Shaping a Minibinder Against a Cupin Protein

The target is a cupin domain-containing protein from Pseudomonadota, and the sequence used here may be just one domain of it. The site spans several strands, the loops beside them and a helix near the end of the chain, mixing aromatic side chains with charged groups and accessible backbone.

Target sequence: MSNLIHFKRDELSFQPYSGQPPERASICRLIGPDASSSMGAGLACFDGCSIEWTVLYDELIVVLEGHFRLRVGERVIEATPGDVIWVPERTPLAYEGDQARVFYALYSVDWQARNA

Starting binder, 93 residues: GFFVAVRQNRNGDLLVQAVVKDDDGDVKAFQITPSSLADMSKKDLKEVKKLVKKLLKLLDGEMTEKNIKKIEKTLKKILKIVKKYPGAMNYHQ

Here is the predicted structure of the unmutated complex.
Amino acid sequence: MSNLIHFKRDELSFQPYSGQPPERASICRLIGPDASSSMGAGLACFDGCSIEWTVLYDELIVVLEGHFRLRVGERVIEATPGDVIWVPERTPLAYEGDQARVFYALYSVDWQARNA
Amino acid sequence: GFFVAVRQNRNGDLLVQAVVKDDDGDVKAFQITPSSLADMSKKDLKEVKKLVKKLLKLLDGEMTEKNIKKIEKTLKKILKIVKKYPGAMNYHQ
Repeated sequence: MSNLIHFKRDELSFQPYSGQPPERASICRLIGPDASSSMGAGLACFDGCSIEWTVLYDELIVVLEGHFRLRVGERVIEATPGDVIWVPERTPLAYEGDQARVFYALYSVDWQARNA
Repeated sequence: GFFVAVRQNRNGDLLVQAVVKDDDGDVKAFQITPSSLADMSKKDLKEVKKLVKKLLKLLDGEMTEKNIKKIEKTLKKILKIVKKYPGAMNYHQ
């Protein structure tokens, strides 16, 4: 009961992501291991960057604003607001965008511990 | 245990991603990319590059129990340096 949280848009705080200037990549972590034993979730913004990562969790991405790109090998997935992308664990990729904002959810929130 | 992945992008830049326990037993994840290295001191960058070269040599070799322990030790040494740099430690949750 005490774990129910309402994240109001005007109260969100974004931080720089992946060593990028904040205008190129930023993240707002909403649900982490402090609040969840299962899912993680947050918001991310991408603008003129290419952030390479291998997901160590299953990830759902919902595009909220702008143009999101997901580079997977030689493929480039272009996505616009309302689009949903499923990314299975162990997918090597790059997050890219043009004034993009996305919601992401992931499983498991303890992915770091599961990989040590 | 640990996780390590090493890739090269199309520009030939080396990309390292790892999950490993630090000396206190805490699990940490880190990433070495051109952008995550951008804020590093010249001294730390030189040492990280040296350790990454050692890591690559170990990963090319036989995966004996001894060599796996050397890989983990190398990852821990890299972590001690890069944990000072938020860009190398900043991931999804």

Every structure and outcome here comes from computation, and none has been measured. Each step makes two mutations in the template, meaning the best binder so far, so we can seldom credit either one alone.

Q: What happens if we change glutamine 17 to alanine and histidine 92 to asparagine?

A: The modelled interface deteriorates, and the template stays. Binder Gln17, on the second strand, lies against target Trp53 and Thr54 and hydrogen-bonds to the latter's backbone. Binder His92, in the terminal loop, hydrogen-bonds to target Tyr17 and Tyr57. Smaller side chains may not reach these partners, but the variant cannot be placed reliably.

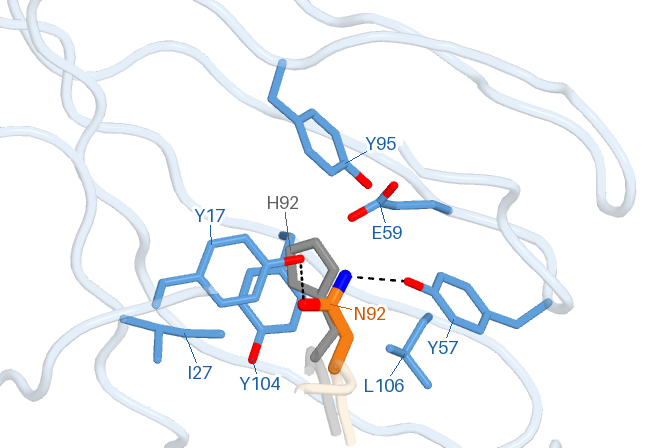
Histidine 92 to asparagine near target Tyr17, Tyr57 and Tyr95, with the old side chain gray, the new one orange and target residues blue. In every panel, a dashed line is a polar contact in that particular model; the discussion ignores those that don't recur across predictions.

Q: What about serine 36 to threonine with tyrosine 91 to valine?

A: The modelled interface improves, and both mutations enter the template. Binder Val91 keeps the tyrosine's backbone hydrogen bond to target Arg29 and its contacts with Trp53 and Trp111, suggesting that this loop position needs no ring. Binder Thr36, in the first helix, makes no lasting contact. The contacts do not clearly explain the gain.

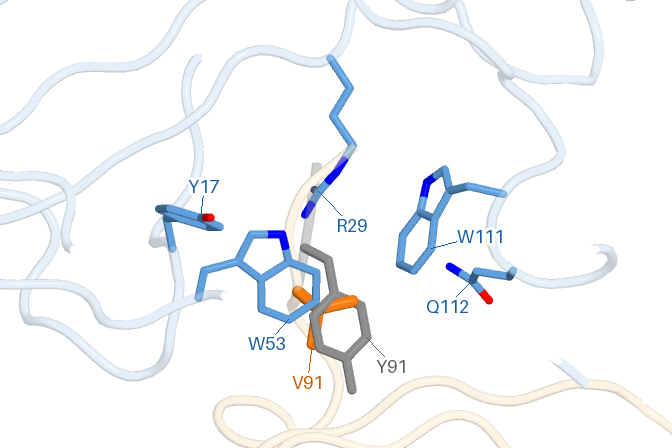
Tyrosine 91 to valine, beside target Arg29, Trp53 and Trp111.

Q: Suppose we change arginine 7 to phenylalanine and glutamine 17 to isoleucine?

A: This step is predicted to be strongly deleterious and is dropped. Binder Arg7, on the first strand, forms a salt bridge with target Glu52 and hydrogen-bonds to the backbone of Trp53 and Leu93. No dependable pose emerges, plausibly because neither new side chain can make the polar bonds of the one it replaces.

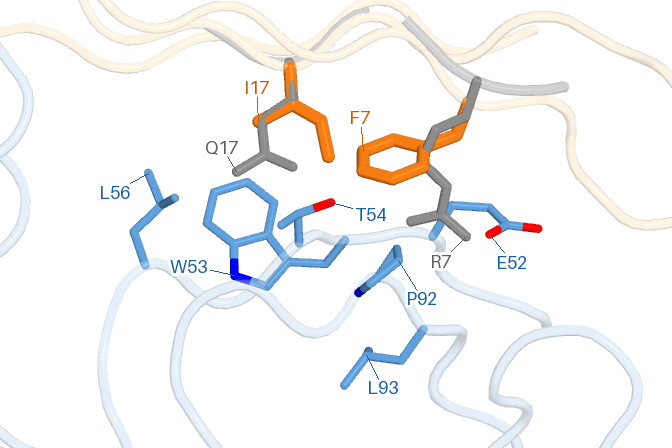
Arginine 7 to phenylalanine and glutamine 17 to isoleucine, overlaid on the earlier pose near target Glu52, Trp53 and Thr54.

Q: How does the binder fare with leucine 15 to valine and histidine 92 to proline?

A: The pair is predicted to be beneficial and is carried forward. Binder Val15, on the second strand, still touches target Glu52. Binder Pro92 gives up hydrogen bonds to target Tyr57 and Glu59 and rests against Tyr17, Ser18 and Trp53. Proline may compensate by stiffening the loop.

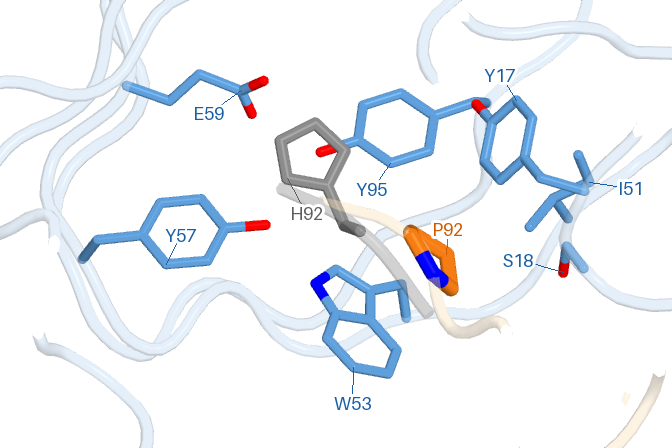
Histidine 92 to proline, with target Tyr17, Ser18, Trp53 and Tyr57.

Q: What follows from phenylalanine 3 to glutamine and glutamine 93 to arginine?

A: The step is predicted to be neutral, so the template stands. Binder Gln3, on the first strand, keeps the backbone hydrogen bond with target Asn115 but loses contact with Thr54 and Arg90. At the binder's tip, Arg93 replaces a hydrogen bond to target Glu59 with a salt bridge. Gain and loss may cancel.

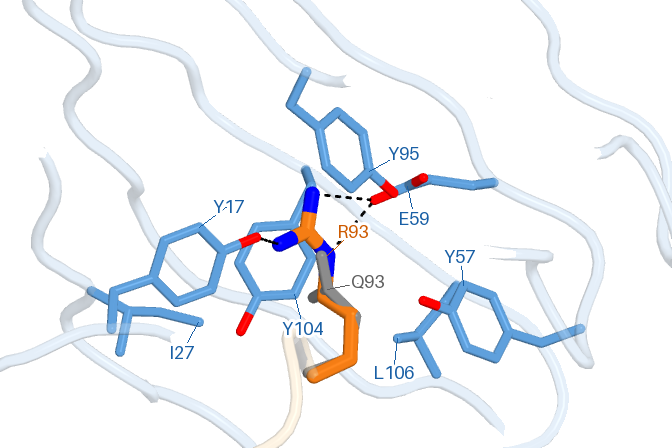
Glutamine 93 to arginine, among target Tyr57, Glu59 and Tyr104.

Q: And valine 27 to tyrosine with valine 91 to tyrosine?

A: The modelled interface deteriorates sharply, and neither is kept. Binder Tyr27, on the third strand, touches the same target residues as valine, while binder Tyr91 adds a hydrogen bond to target Gln112. However, binder Phe3 and Val19 lose their hold on target Asn115. The two rings may crowd the target's helix.

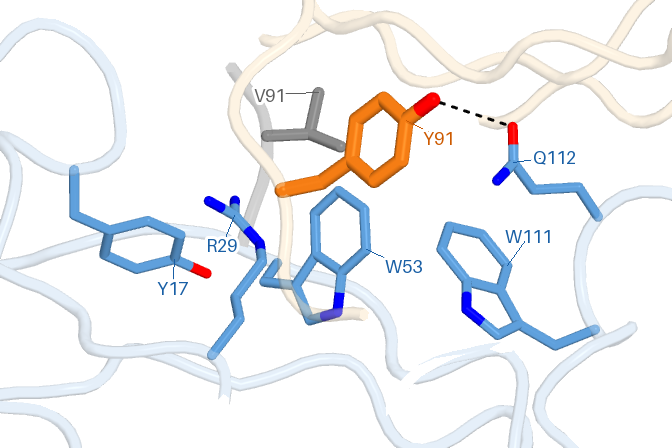
Valine 91 to tyrosine, near target Trp53, Trp111 and Gln112.

Q: What would you expect from valine 19 to arginine and valine 91 to methionine?

A: They are predicted to be highly deleterious and are discarded. Binder Val19, on the second strand, nestles against target Gln112, Asn115 and Ala116, while binder Val91 meets target Trp53. Longer side chains may not fit, though there is no trustworthy pose to confirm it.

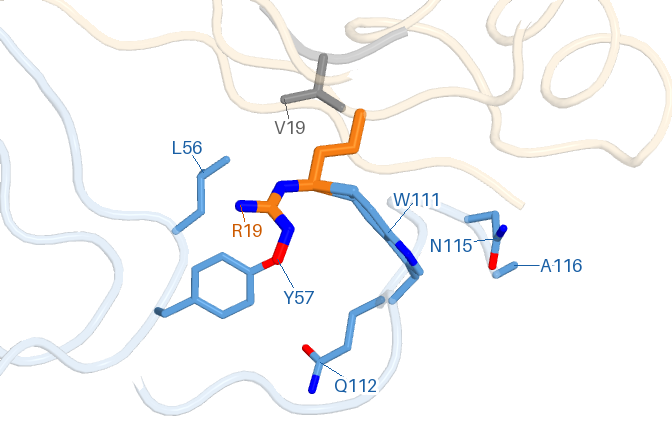
Valine 19 to arginine, by target Gln112, Asn115 and Ala116.

Q: What comes of glutamine 17 to valine and serine 35 to threonine?

A: The modelled interface deteriorates greatly, leaving the template in place. Binder Val17 touches target Leu56 but cannot hydrogen-bond to the Thr54 backbone as glutamine does. In the binder's first helix, Thr35 loses serine's bond to target Gly19, and binder Arg7 loses its salt bridge. These polar losses probably contribute.

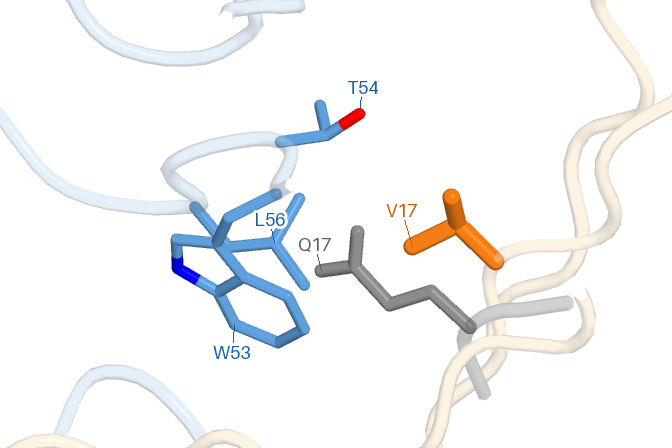
Glutamine 17 to valine, with target Trp53, Thr54 and Leu56.

Q: How about arginine 10 to glutamine and valine 91 to tryptophan?

A: This pair is predicted to be deleterious and is set aside. In a binder loop, Gln10 replaces a like-charge encounter with target Arg71 with a hydrogen bond, but forfeits the salt bridge to target Glu96. Binder Trp91 adds contact with target Trp111, while binder Asn90 loses its backbone bond with target Ser18. The larger ring may displace its own loop.

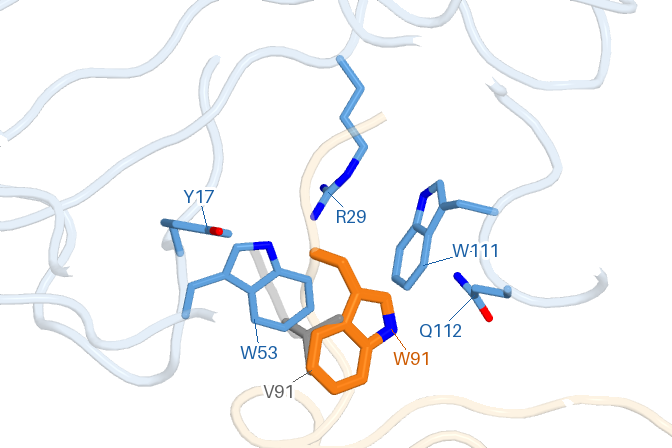
Valine 91 to tryptophan, beside target Arg29, Trp53 and Trp111.

Q: What do alanine 5 to lysine and arginine 7 to lysine do?

A: The modelled interface deteriorates, and we keep the template. Binder Lys5, on the first strand, gains a hydrogen bond to target Thr54. Binder Lys7 preserves the salt bridge with target Glu52 but loses the contact with Pro92 and the bonds to the Trp53 and Leu93 backbone. Arginine's branched head seems to offer more than charge.

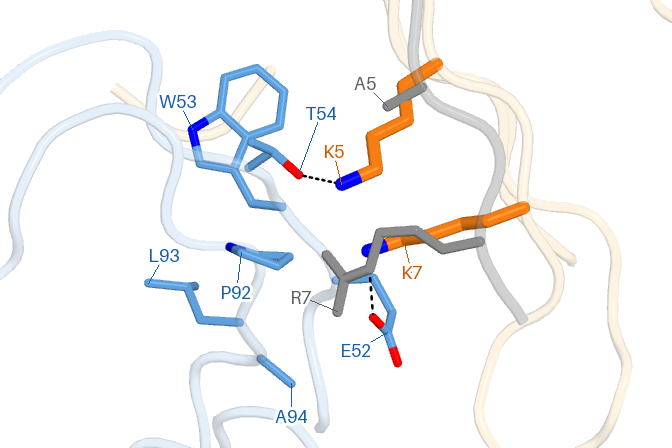
Alanine 5 to lysine and arginine 7 to lysine, near target Glu52, Thr54 and Leu93.

Q: Suppose we take alanine 5 to leucine and alanine 29 to leucine?

A: The step is predicted to be severely deleterious and is not kept. Binder Ala5 only grazes target Thr54, whereas binder Ala29, on the third strand, sits against target Trp111 and Gln112. Leucine may be too large there, but the variant's position is too uncertain to tell.

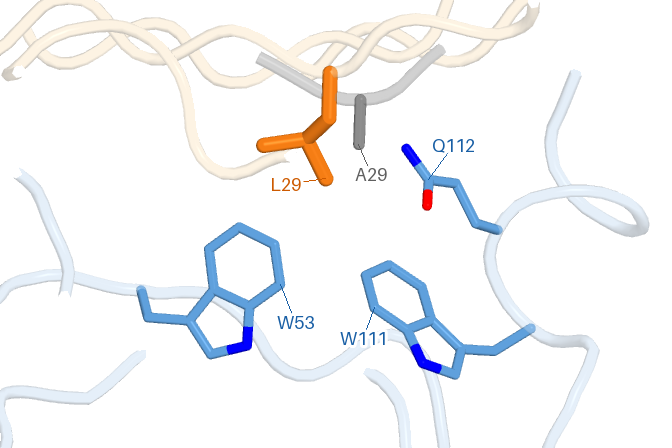
Alanine 29 to leucine, with target Trp53, Trp111 and Gln112.

Q: Where do valine 27 to proline and serine 35 to glutamate take us?

A: The modelled interface improves, and this becomes the template. Binder Pro27 holds on to target Gln112 and Ala113, while binder Lys21 takes over the contact with target Ala116. Binder Glu35 trades a hydrogen bond to the backbone of target Gly19 for packing against Gly19 and Gln20. A better fit at either patch could be responsible.

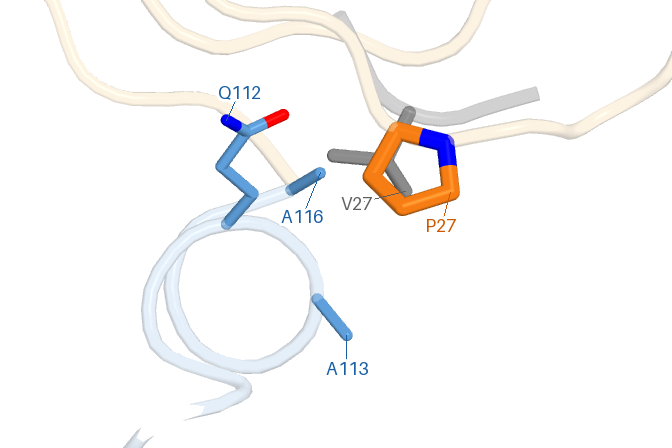
Valine 27 to proline, by target Gln112, Ala113 and Ala116.

Q: What is the effect of glycine 87 to tyrosine and asparagine 90 to phenylalanine?

A: These loop mutations are predicted to be deleterious together, and we drop them. Binder Tyr87 leans on target Pro16 and Gly19, and binder Phe90 on target Tyr17, Trp53 and Trp111. Gone are the old residues' hydrogen bonds to target Pro16, Ser18, Gly19 and Arg29. The added packing apparently cannot repay that loss.

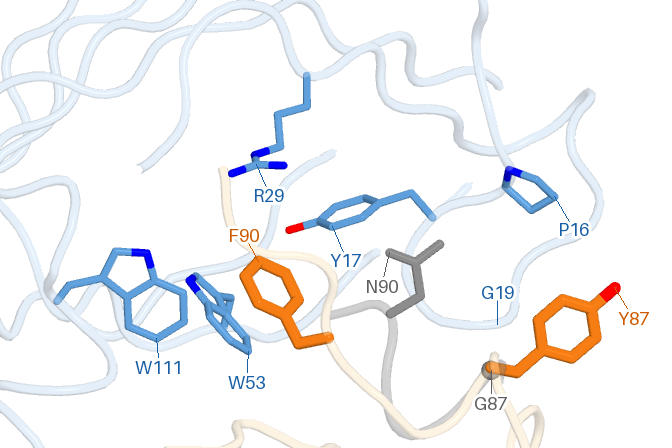
Glycine 87 to tyrosine and asparagine 90 to phenylalanine, among target Pro16, Tyr17, Gly19 and Arg29.

Q: And alanine 5 to lysine with glutamine 31 to leucine?

A: The modelled interface is essentially unchanged, and the template stays. Binder Lys5 rests on target Thr54. Binder Leu31, on the third strand, loses glutamine's hydrogen bond to the backbone of target Glu52 but still meets Trp53, whose ring suits a nonpolar neighbor.

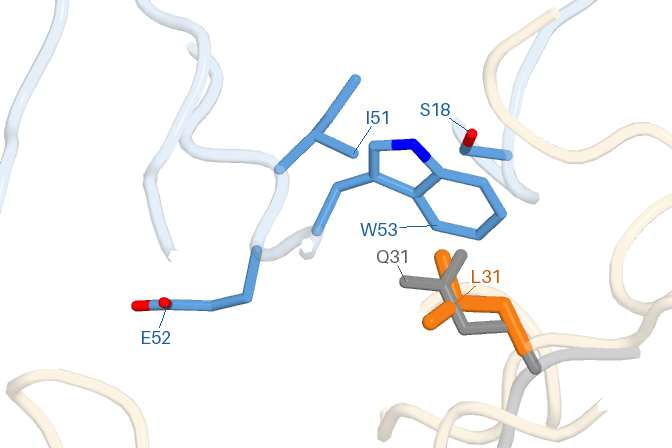
Glutamine 31 to leucine, beside target Glu52 and Trp53.

Q: What do alanine 5 to lysine and arginine 7 to lysine do on the present template?

A: Again they are predicted to be deleterious and are left behind. Binder Lys5 merely brushes the target. Binder Lys7 keeps the salt bridge to target Glu52 without arginine's bonds to the backbone, and binder Arg10 loses its bridge to target Glu96.

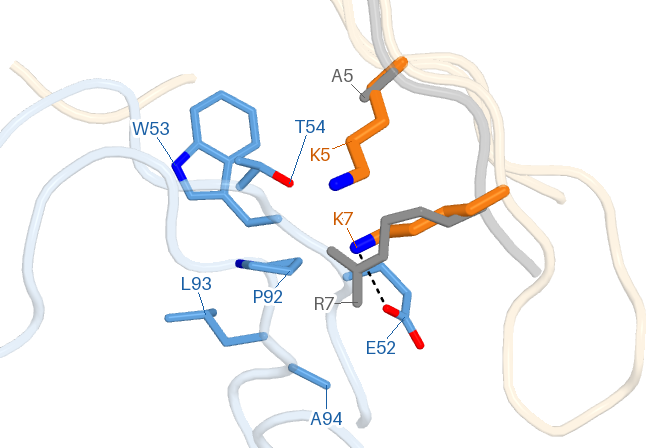
Alanine 5 to lysine and arginine 7 to lysine, with target Glu52, Trp53 and Pro92.

Q: What if arginine 7 to lysine comes with lysine 49 to arginine?

A: This step is predicted to be neutral and is not adopted. Binder position 49, in the second helix, has no stable target contact either way. Here binder Lys7 keeps both the bridge to target Glu52 and the bond to the Leu93 backbone. That bond, or the absence of a second lysine nearby, may explain why lysine is now tolerated.

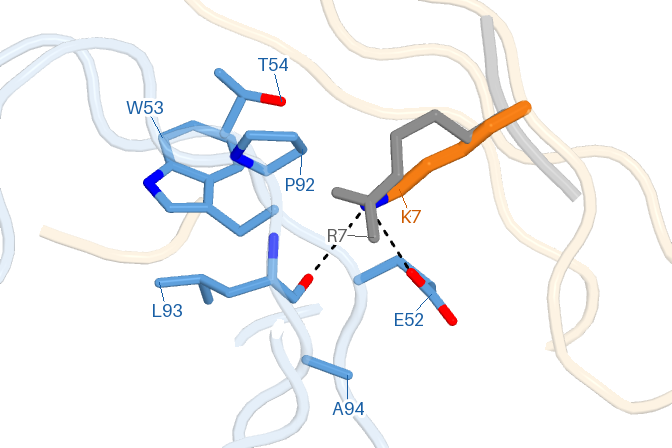
Arginine 7 to lysine, near target Glu52, Trp53 and Leu93.

Q: How do glutamine 17 to methionine and proline 27 to aspartate fare?

A: The modelled interface deteriorates steeply, so neither stays. Binder Met17 lies along target Trp53, Thr54 and Leu56 but lacks glutamine's hydrogen bond. Binder Asp27 reaches target Ala116 as binder Lys21 lets go of it. The missing bond, or a charge pressed against the target's helix, could be the cost.

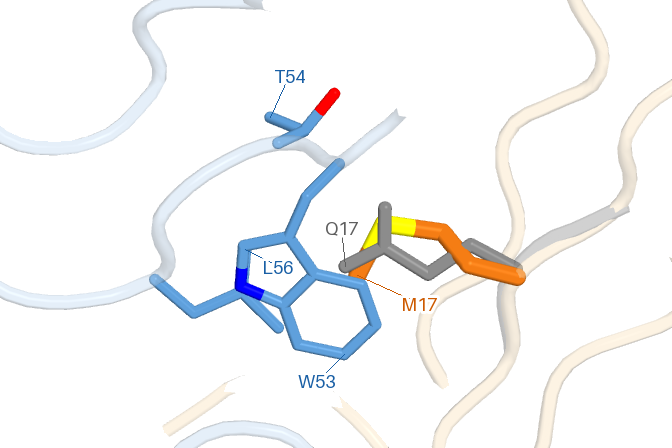
Glutamine 17 to methionine, by target Trp53, Thr54 and Leu56.

Q: What about glutamine 17 to leucine with glutamate 35 to aspartate?

A: The pair is predicted to be deleterious, and the template holds. Binder Asp35 gains a hydrogen bond to target Gln20, but binder Leu17 touches only target Trp53, and binder Gln31 loses its contacts with target Glu52 and Trp53. Once more, losing the bond to the target's Thr54 backbone is a likely factor.

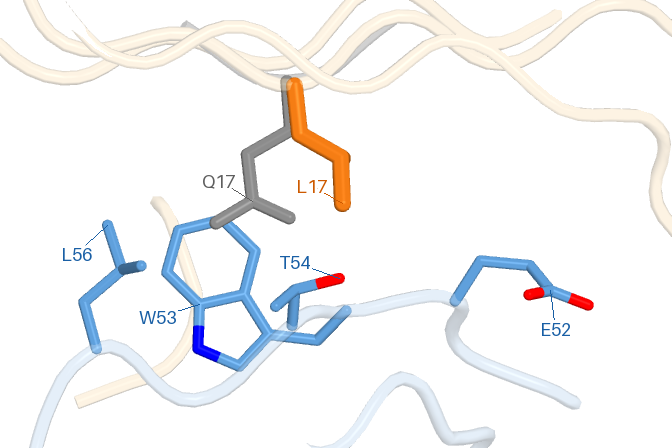
Glutamine 17 to leucine, with target Glu52, Trp53 and Thr54.

Q: What happens with lysine 28 to asparagine and glutamine 31 to leucine?

A: The modelled interface holds about level, and the template is unchanged. Binder position 28, on the third strand, only skims target Gln112 before and after. Binder Leu31 again keeps contact with target Trp53 without bonding to Glu52, suggesting that this bond is dispensable.

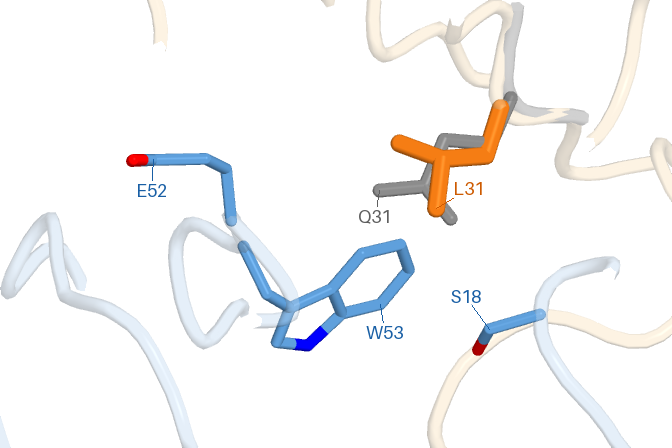
Glutamine 31 to leucine, near target Ser18, Glu52 and Trp53.

The best design carries leucine 15 to valine, valine 27 to proline, serine 35 to glutamate, serine 36 to threonine, tyrosine 91 to valine and histidine 92 to proline. Its interface is confidently modelled and is predicted to be far better than the starting one.

Final binder: GFFVAVRQNRNGDLVVQAVVKDDDGDPKAFQITPETLADMSKKDLKEVKKLVKKLLKLLDGEMTEKNIKKIEKTLKKILKIVKKYPGAMNVPQ

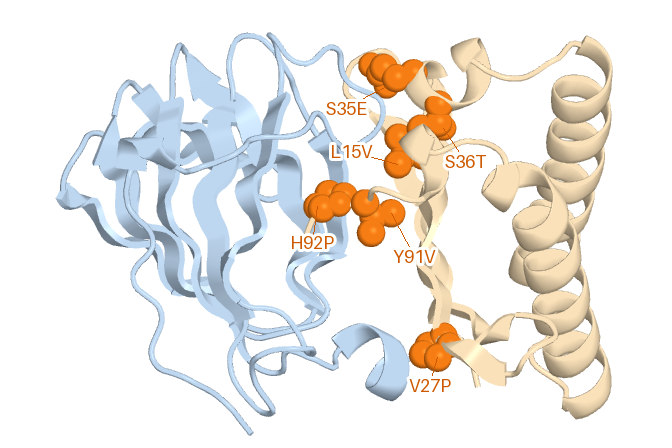
The whole final complex, with the target pale blue, the binder pale orange and side chains that differ from the start as orange spheres.

So what does this target want? Along its strands, the predictions favor polar side chains that reach the backbone. Binder Gln17 is the clearest case, since every pair that replaces it with a nonpolar residue fares worse. Binder position 7 appears to need a positive charge facing target Glu52, with arginine more dependable than lysine. Binder positions 3, 31 and 93 also carry contacts but seem more tolerant.

Against the target's helix, the predictions favor compact binder residues: Val19, Pro27 and Ala29. In the binder's terminal loop, they favor Gly87 and Asn90 for hydrogen bonding, then Val91 and Pro92 against target Trp53. With the caution that all mutations come in pairs, they argue against adding bulk at binder positions 19, 27, 29 and 91, and against trading the hydrogen bonds of positions 17, 87 and 90 for more nonpolar contact.